# Reading an antibody interface, swap by swap

The target is an OmpR/PhoB-type domain-containing protein from Sphingomonas: MMFTAVAVPVPPSLYPVQPARPIERSFAFGPFVLKPGRQLLLNQGVPARIGGRAFDLLTALVERPGEIVSKRELLARAWPETFVGEGNLKVNIASLRRVLDEAVEAPRYIATVTGRGYRFIADVRC

The starting binder is an antibody Fv: VH: QVQLVQSGAEVKKPGASVKVSCKAFGYTFTDHYMHWVRQAPGQGLEWVGWIDPEFGFTRYAQKFQGRVTMTRDTSISTAYMELSRLRSDDTAVYYCARLSIMLGLSFDSWGQGTMVTVSS VL: DIQMTQSPSSVSASVGDRVTIACQASQYIYIDLNWYQQRPGKAPQLLIYKASNLHSGVPSRFSGSGSGTDFTLTINSLQPEDFATYYCQQQEKGVYTFGGGTKLEIK

Modelled complex:
């Protein structure tokens, strides 16, 4: 019956005006809270000093916890309008590791996957 | 527009506990940390702690460690502060205050205060 | 924890006067210092954030300055509504500390 819209329970999720929540997601890991929509990283409730490129790299990694994110994808994410070399990626990953207070040889958050890219290895709450 | 409304005055005996509530209006409750600040009669402001209403993380001033618990209920946009093992020097007005990161980690909105009296 | 020392603890002044209130941090805090006004019987209100930025609706007779450890709140041409207690506040490492307050009384 075409006019029985009331009789067909249209779940709110089928035809929604998209709620703003997906673009306002926050991520918690260790002492950190990442708020990509506000371009904000908190460390124990205090805004961390983090560069824009390092922030974009962190966001890309945290959005896909446990997954390998390729060097190419990270470069495209943090430098979308500029072609830069892998040296810039390495420098900004090092900067990010300093912000997260982790050592390369004993990573708690970011693992290097030799020949492939980087992986976020801490537990992430959404 | 932003408003923080606190529960009413309390009179307690030493050794009891008190739980003060703070209901938030006019903003997204989970976007701002909620702080608690107290003021004994004739005295200055003293920071008690904060809660992250989104994730439930807390931080307490050292003086209150082990005696204060901050919680929240996001479904009703309400923060709570519970102080246990009360003593006479806990007599104070207790304020909730909203933290603004954009305004330099300042308290840009305050509740009206809740008087807690601990009588001998 | 960083200690915040305000001076003077109280001051008497007349309408039209200029008053200066000092706040000193025990450690370097850059410009991360906020000021509040508390009228008798009322909750505090934000006055100045990050040492020198006036909060919305704050009259221009208020100004803040300083960096590092030494900070100043200045009120030019005092008005009757300015008789209140003023507090500075810092937030280094997620720990919040207020100064002891400065009570401004009408002469």

The site comprises the target's strand residues Phe27, Ala28, Val33, Lys35, Leu40 and Leu42, its loop residues Ser26, Gln44 to Pro47, Arg125 and Cys126, and Arg38 in a helix. All structures and binding effects here are computed, not measured.

Binder residues always carry VH or VL, and target residues have no prefix. Numbering is sequential along each chain. The parent is the best design so far.

## Trial 1

Problem: VH Tyr33, in CDR-H1, rests against the target's Leu42 and Gly45. Does VH p.Tyr33Trp cost us anything in binding?

Solution: Yes, a great deal of predicted binding is lost, and we keep the parent. The variant has no reliable bound pose. Perhaps the larger indole cannot fit so close to the target's backbone.

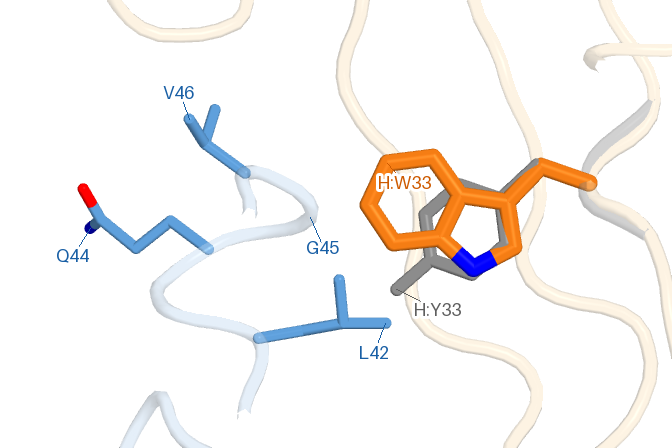
VH p.Tyr33Trp laid onto the parent's pose, with the old side chain grey, the new one orange, and target Leu42, Gln44, Gly45 and Val46 blue. Only one of the repeated predictions is pictured each time, with dashes for its possible hydrogen bonds; only those that persist from model to model count as bonds in the text.

## Trial 2

Problem: VH Phe57, in CDR-H2, lies against Ala28 and Val33, while VL Ile31, in CDR-L1, makes no lasting contact. Could you tell me whether VH p.Phe57Ile together with VL p.Ile31Asp improves affinity?

Solution: Yes, predicted affinity improves, and both swaps enter the parent. VH Ile57 only grazes Ala28, Val33 and Arg125, VL Asp31 finds no steady partner, and VH Arg59 gains a hydrogen bond to Gln44. A smaller side chain may let CDR-H2 settle, but we cannot credit either swap alone.

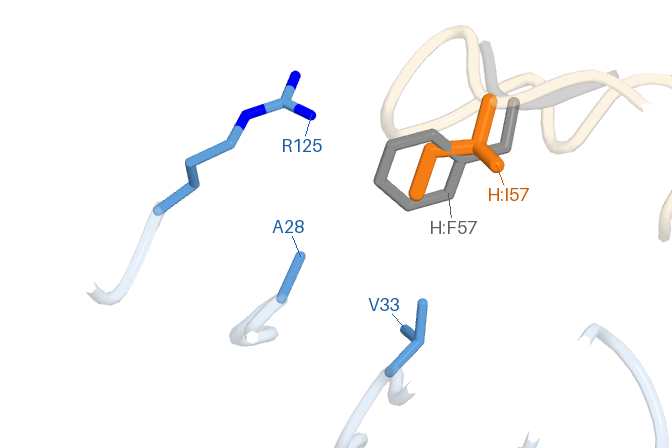
VH p.Phe57Ile with target Ala28, Val33 and Arg125.

## Trial 3

Problem: VH Ile57 now brushes Ala28, Val33 and Arg125. Can VH p.Ile57Trp be regarded as beneficial for engaging the target?

Solution: No, it is predicted to be severely detrimental, so the parent stands. No convincing complex emerges. A light contact need not mean spare room, and tryptophan probably crowds this spot.

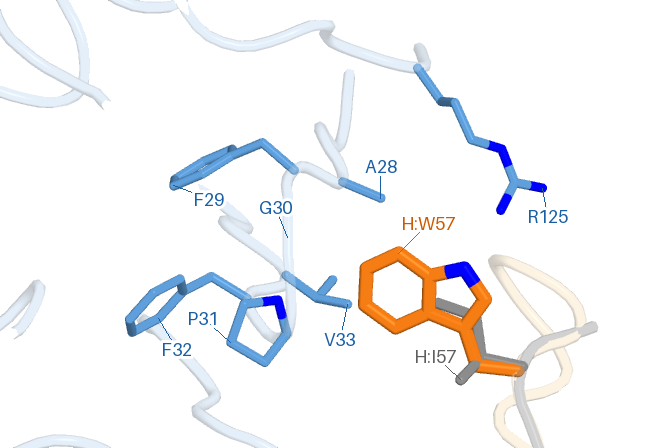
VH p.Ile57Trp laid onto the parent's pose, with target Ala28 to Val33 and Arg125.

## Trial 4

Problem: Return to VH Tyr33, against Leu42 and Gly45. How would you characterise the impact of VH p.Tyr33Asp on the bound state?

Solution: The modelled bound state is greatly destabilised, and tyrosine stays. With no trustworthy pose, we can only infer that a short, charged group is a poor replacement for a ring on a nonpolar surface.

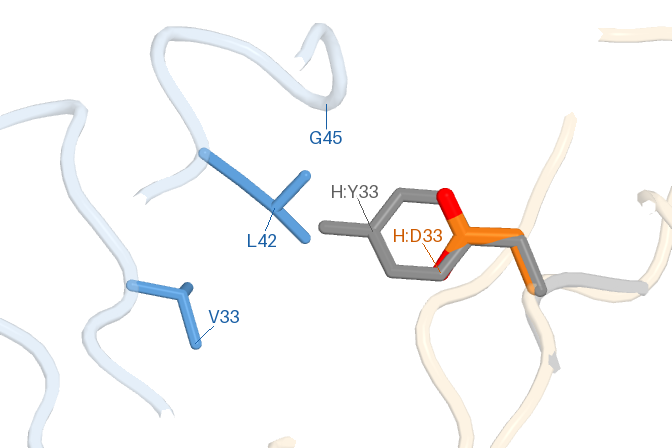
VH p.Tyr33Asp laid onto the parent's pose, with target Val33, Leu42 and Gly45.

## Trial 5

Problem: VH Phe55, in CDR-H2, nestles among Ser26, Phe27, Ala28, Val33, Arg125 and Cys126, with a backbone hydrogen bond to Arg125. True or false: with VH p.Phe55Tyr, the binder no longer binds as well as the parent.

Solution: True, it is predicted to bind far less well, and we drop the swap. Its placement on the target becomes uncertain. Tyrosine adds only a hydroxyl, which may find neither room nor a hydrogen-bond partner here.

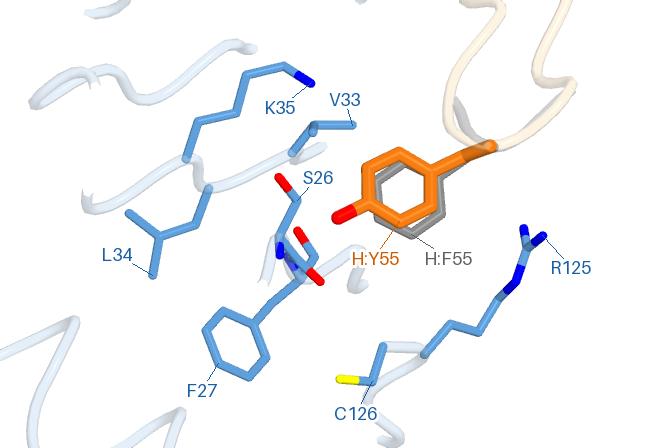
VH p.Phe55Tyr laid onto the parent's pose, with target residues including Ser26, Val33, Lys35 and Arg125.

## Trial 6

Problem: VH Asp31, in CDR-H1, makes a backbone hydrogen bond to Arg38. How does VH p.Asp31Asn look for binding?

Solution: Poor; predicted binding deteriorates, and the parent remains. VH Asn31 keeps the hydrogen bond, so the contacts do not explain the loss. Removing the negative charge may weaken a longer-range attraction to Arg38.

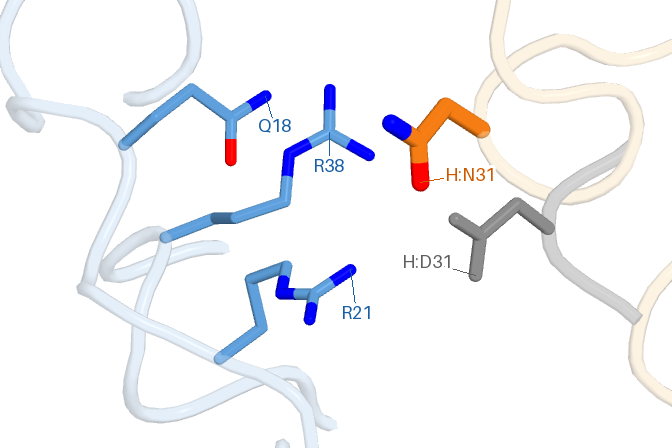
VH p.Asp31Asn with target Gln18, Arg21 and Arg38.

## Trial 7

Problem: Stay with VH Asp31 and its backbone bond to Arg38. Does VH p.Asp31Trp cost us anything in binding?

Solution: Yes, the computed loss is large, so aspartate stays. The variant cannot be placed with confidence. Tryptophan removes the charge just as asparagine does, and its bulk plausibly adds a second penalty.

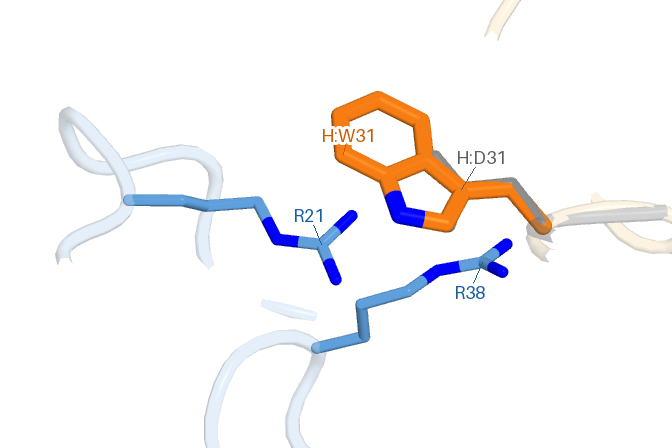
VH p.Asp31Trp laid onto the parent's pose, with target Arg21 and Arg38.

## Trial 8

Problem: VH Met102, in CDR-H3, has no persistent contact with the target. Would you kindly tell me whether VH p.Met102Asp improves affinity?

Solution: Yes, predicted affinity improves, giving us a new parent. VH Asp102 has no steady contact either, but neighbouring VH Ile101 regains the packing against Leu42 seen in the starting design. The benefit may be indirect, through the shape of the loop or attraction towards Arg38.

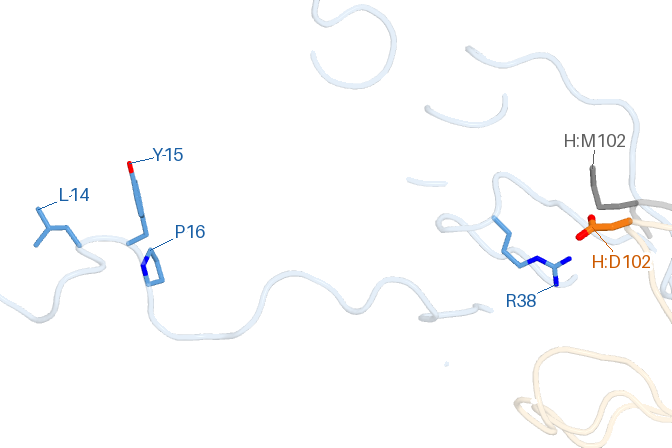
VH p.Met102Asp with target Leu14, Tyr15, Pro16 and Arg38.

## Trial 9

Problem: VH Phe55 still spans Ser26 to Ala28, Val33, Arg125 and Cys126. Can VH p.Phe55Ile be regarded as beneficial?

Solution: No, it is detrimental to modelled binding and is not kept. VH Ile55 retains the backbone bond to Arg125 but packs only against Ser26 and Ala28. VH Asp52 gains a salt bridge with Lys35, and VH Ile101 trades Leu42 for Pro47. These gains apparently cannot replace the ring's broad contact.

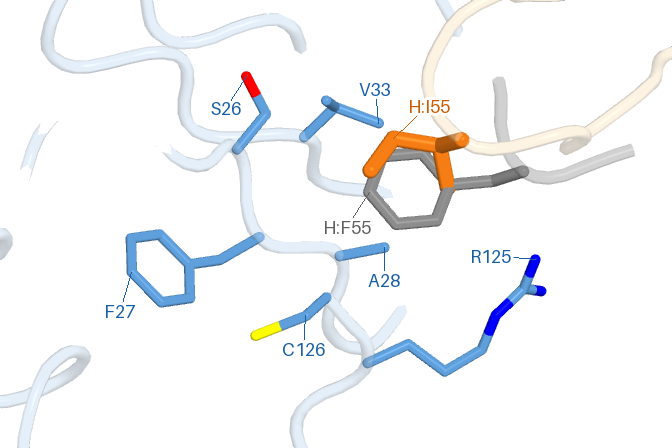
VH p.Phe55Ile with target Ser26 to Ala28, Val33, Arg125 and Cys126.

## Trial 10

Problem: VH Arg59, in CDR-H2, hydrogen-bonds to Gln44. How would you characterise the impact of VH p.Arg59Leu on the bound state?

Solution: The computed bound state is greatly stabilised, and this variant becomes the parent. VH Leu59 merely skims Gln44, and VH Trp50 loses Gly45. However, VH Ile101 adds Pro47, VL Gln91 meets Val46, and VL Lys93 forms a backbone hydrogen bond to Gln44. Removing a long, charged side chain probably lets CDR-L3 close on this target loop, which would be worth the bond given up.

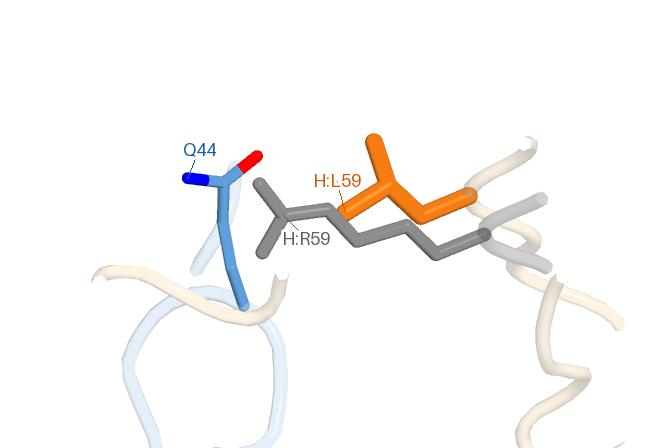
VH p.Arg59Leu with target Gln44.

## Trial 11

Problem: VH Ile57 remains in light contact with Ala28, Val33 and Arg125. True or false: with VH p.Ile57Asp, the binder falls short of the parent.

Solution: True, it is expected to bind far less well, and isoleucine stays. No dependable pose results. Placing a charge beside Ala28 and Val33 likely costs more than any attraction to Arg125 repays.

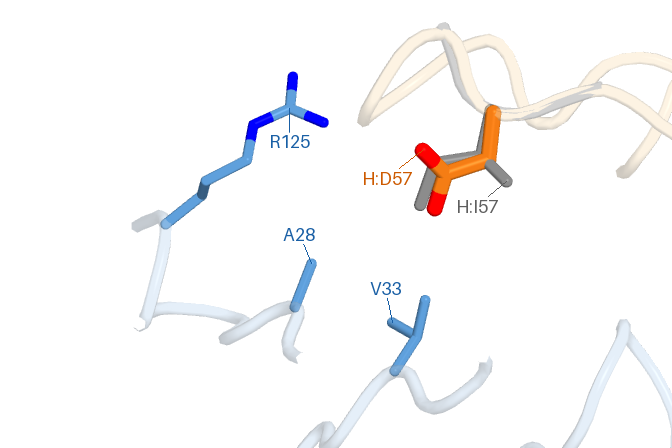
VH p.Ile57Asp laid onto the parent's pose, with target Ala28, Val33 and Arg125.

## Trial 12

Problem: VL Asp32, in CDR-L1, has no steady partner on the target. How does VL p.Asp32Asn look for binding?

Solution: Unremarkable, with predicted binding about the same, so we keep the parent. VL Asn32 is equally unengaged, suggesting that this charge matters little to the interface.

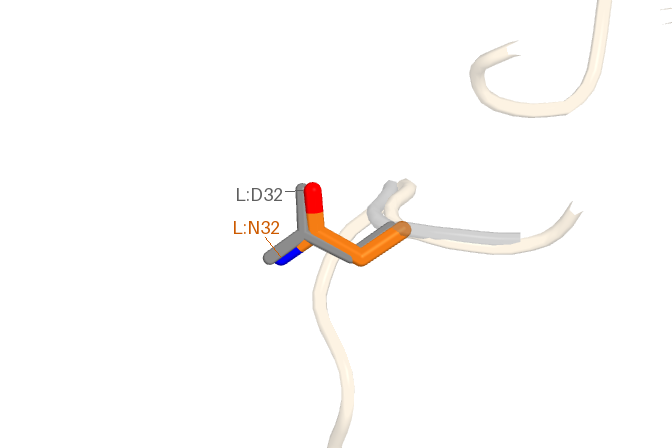
VL p.Asp32Asn, with no target residue near enough to draw.

## Trial 13

Problem: VH Phe55 covers the patch around Phe27, Val33 and Arg125, while VH Leu105, in CDR-H3, leans on Pro47. Do VH p.Phe55Val and VH p.Leu105Gln together cost us anything?

Solution: Yes, predicted binding falls sharply, and neither swap is kept. There is no reliable complex to inspect. Valine is smaller and glutamine more polar than the residues they replace, so both could weaken packing, but we cannot divide the blame.

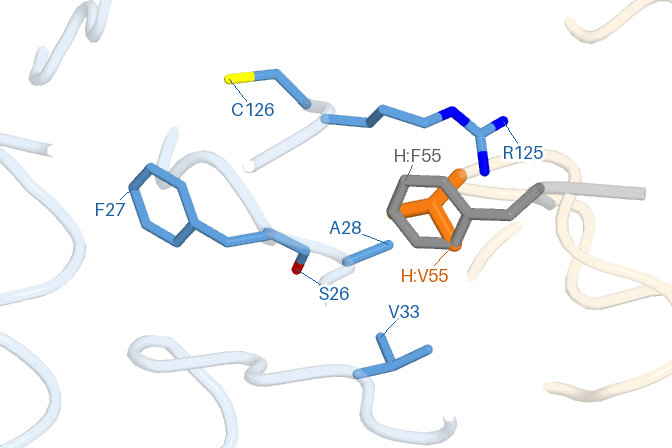
VH p.Phe55Val with target Ser26 to Ala28, Val33, Arg125 and Cys126.

## Trial 14

Problem: Take VH Leu105 alone, against Pro47. Could you tell me whether VH p.Leu105Phe improves affinity?

Solution: No, predicted affinity drops steeply, and leucine stays. VH Phe105 reaches both Leu42 and Pro47, and VH Asp102 gains a salt bridge with Arg38. Yet VH Tyr33 loses Leu42, and VH Ile101 loses Leu42 and Pro47. The ring seems to win its place by displacing its neighbours.

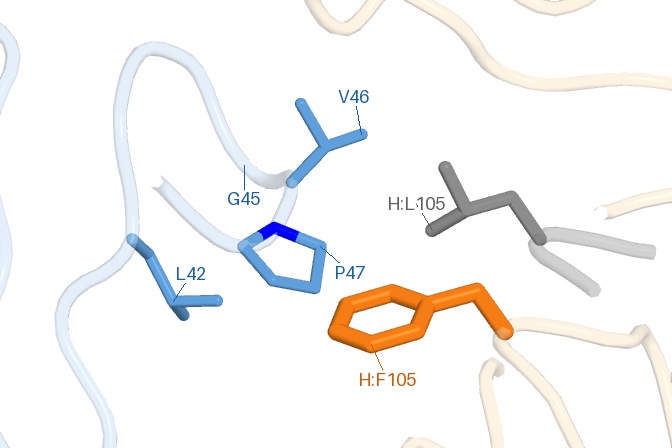
VH p.Leu105Phe with target Leu42, Gly45, Val46 and Pro47.

## Trial 15

Problem: The parent has changed since trial 5, though VH Phe55 keeps the same packing and its backbone bond to Arg125. Can VH p.Phe55Tyr be regarded as beneficial in this setting?

Solution: No, it is again predicted to be severely detrimental, and the parent stands. Once more no credible pose appears, which suggests that the trouble is local to the hydroxyl.

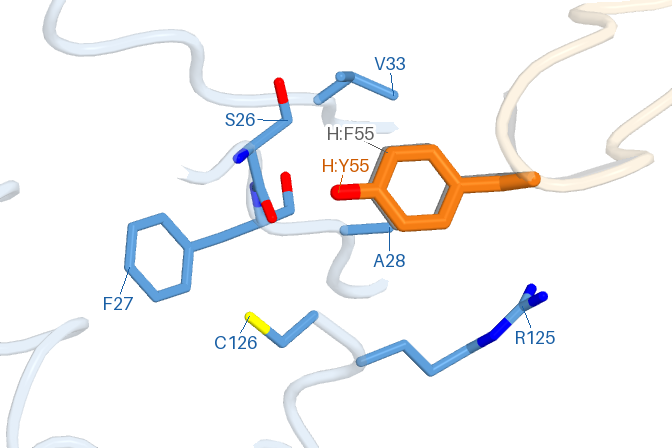
VH p.Phe55Tyr laid onto the parent's pose, with target Ser26 to Ala28, Val33, Arg125 and Cys126.

## What this target wants

The best design comes from trial 10 and carries VH p.Phe57Ile, VH p.Arg59Leu, VH p.Met102Asp and VL p.Ile31Asp. It is predicted to bind far better than the start, with a confidently modelled interface.

Its sequence is: VH: QVQLVQSGAEVKKPGASVKVSCKAFGYTFTDHYMHWVRQAPGQGLEWVGWIDPEFGITLYAQKFQGRVTMTRDTSISTAYMELSRLRSDDTAVYYCARLSIDLGLSFDSWGQGTMVTVSS VL: DIQMTQSPSSVSASVGDRVTIACQASQYIYDDLNWYQQRPGKAPQLLIYKASNLHSGVPSRFSGSGSGTDFTLTINSLQPEDFATYYCQQQEKGVYTFGGGTKLEIK

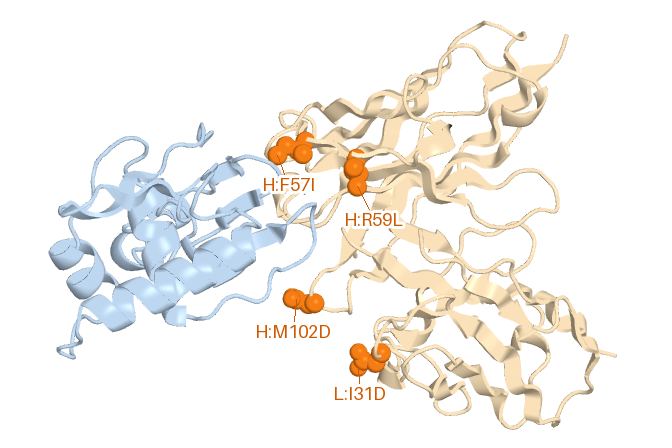
The final complex, with the target pale blue, the binder pale orange and side chains that differ from the start as orange spheres.

The predictions favour phenylalanine at VH 55, spread across the patch around Phe27, Val33 and Arg125. Beside it, VH Glu54 hydrogen-bonds to Ser26 and forms a salt bridge with Lys35. Along the target's Leu42 to Pro47 stretch, they favour tyrosine at VH 33 and leucine at VH 105. VH Trp50, VH Ile101, VL Gln91 and VL Lys93 also hold that stretch, though, like VH Glu54, they are never varied.

Around this core, the predictions favour moderate aliphatic side chains at VH 59 and, less certainly, VH 57, and aspartate at VH 31 and VH 102, although neither aspartate has a steady contact in the final complex. They argue against tryptophan at VH 31, 33 or 57, aspartate at VH 33 or 57, phenylalanine at VH 105, and either adding a hydroxyl or removing the ring at VH 55. Even a new salt bridge is a poor bargain in these models when established packing is lost.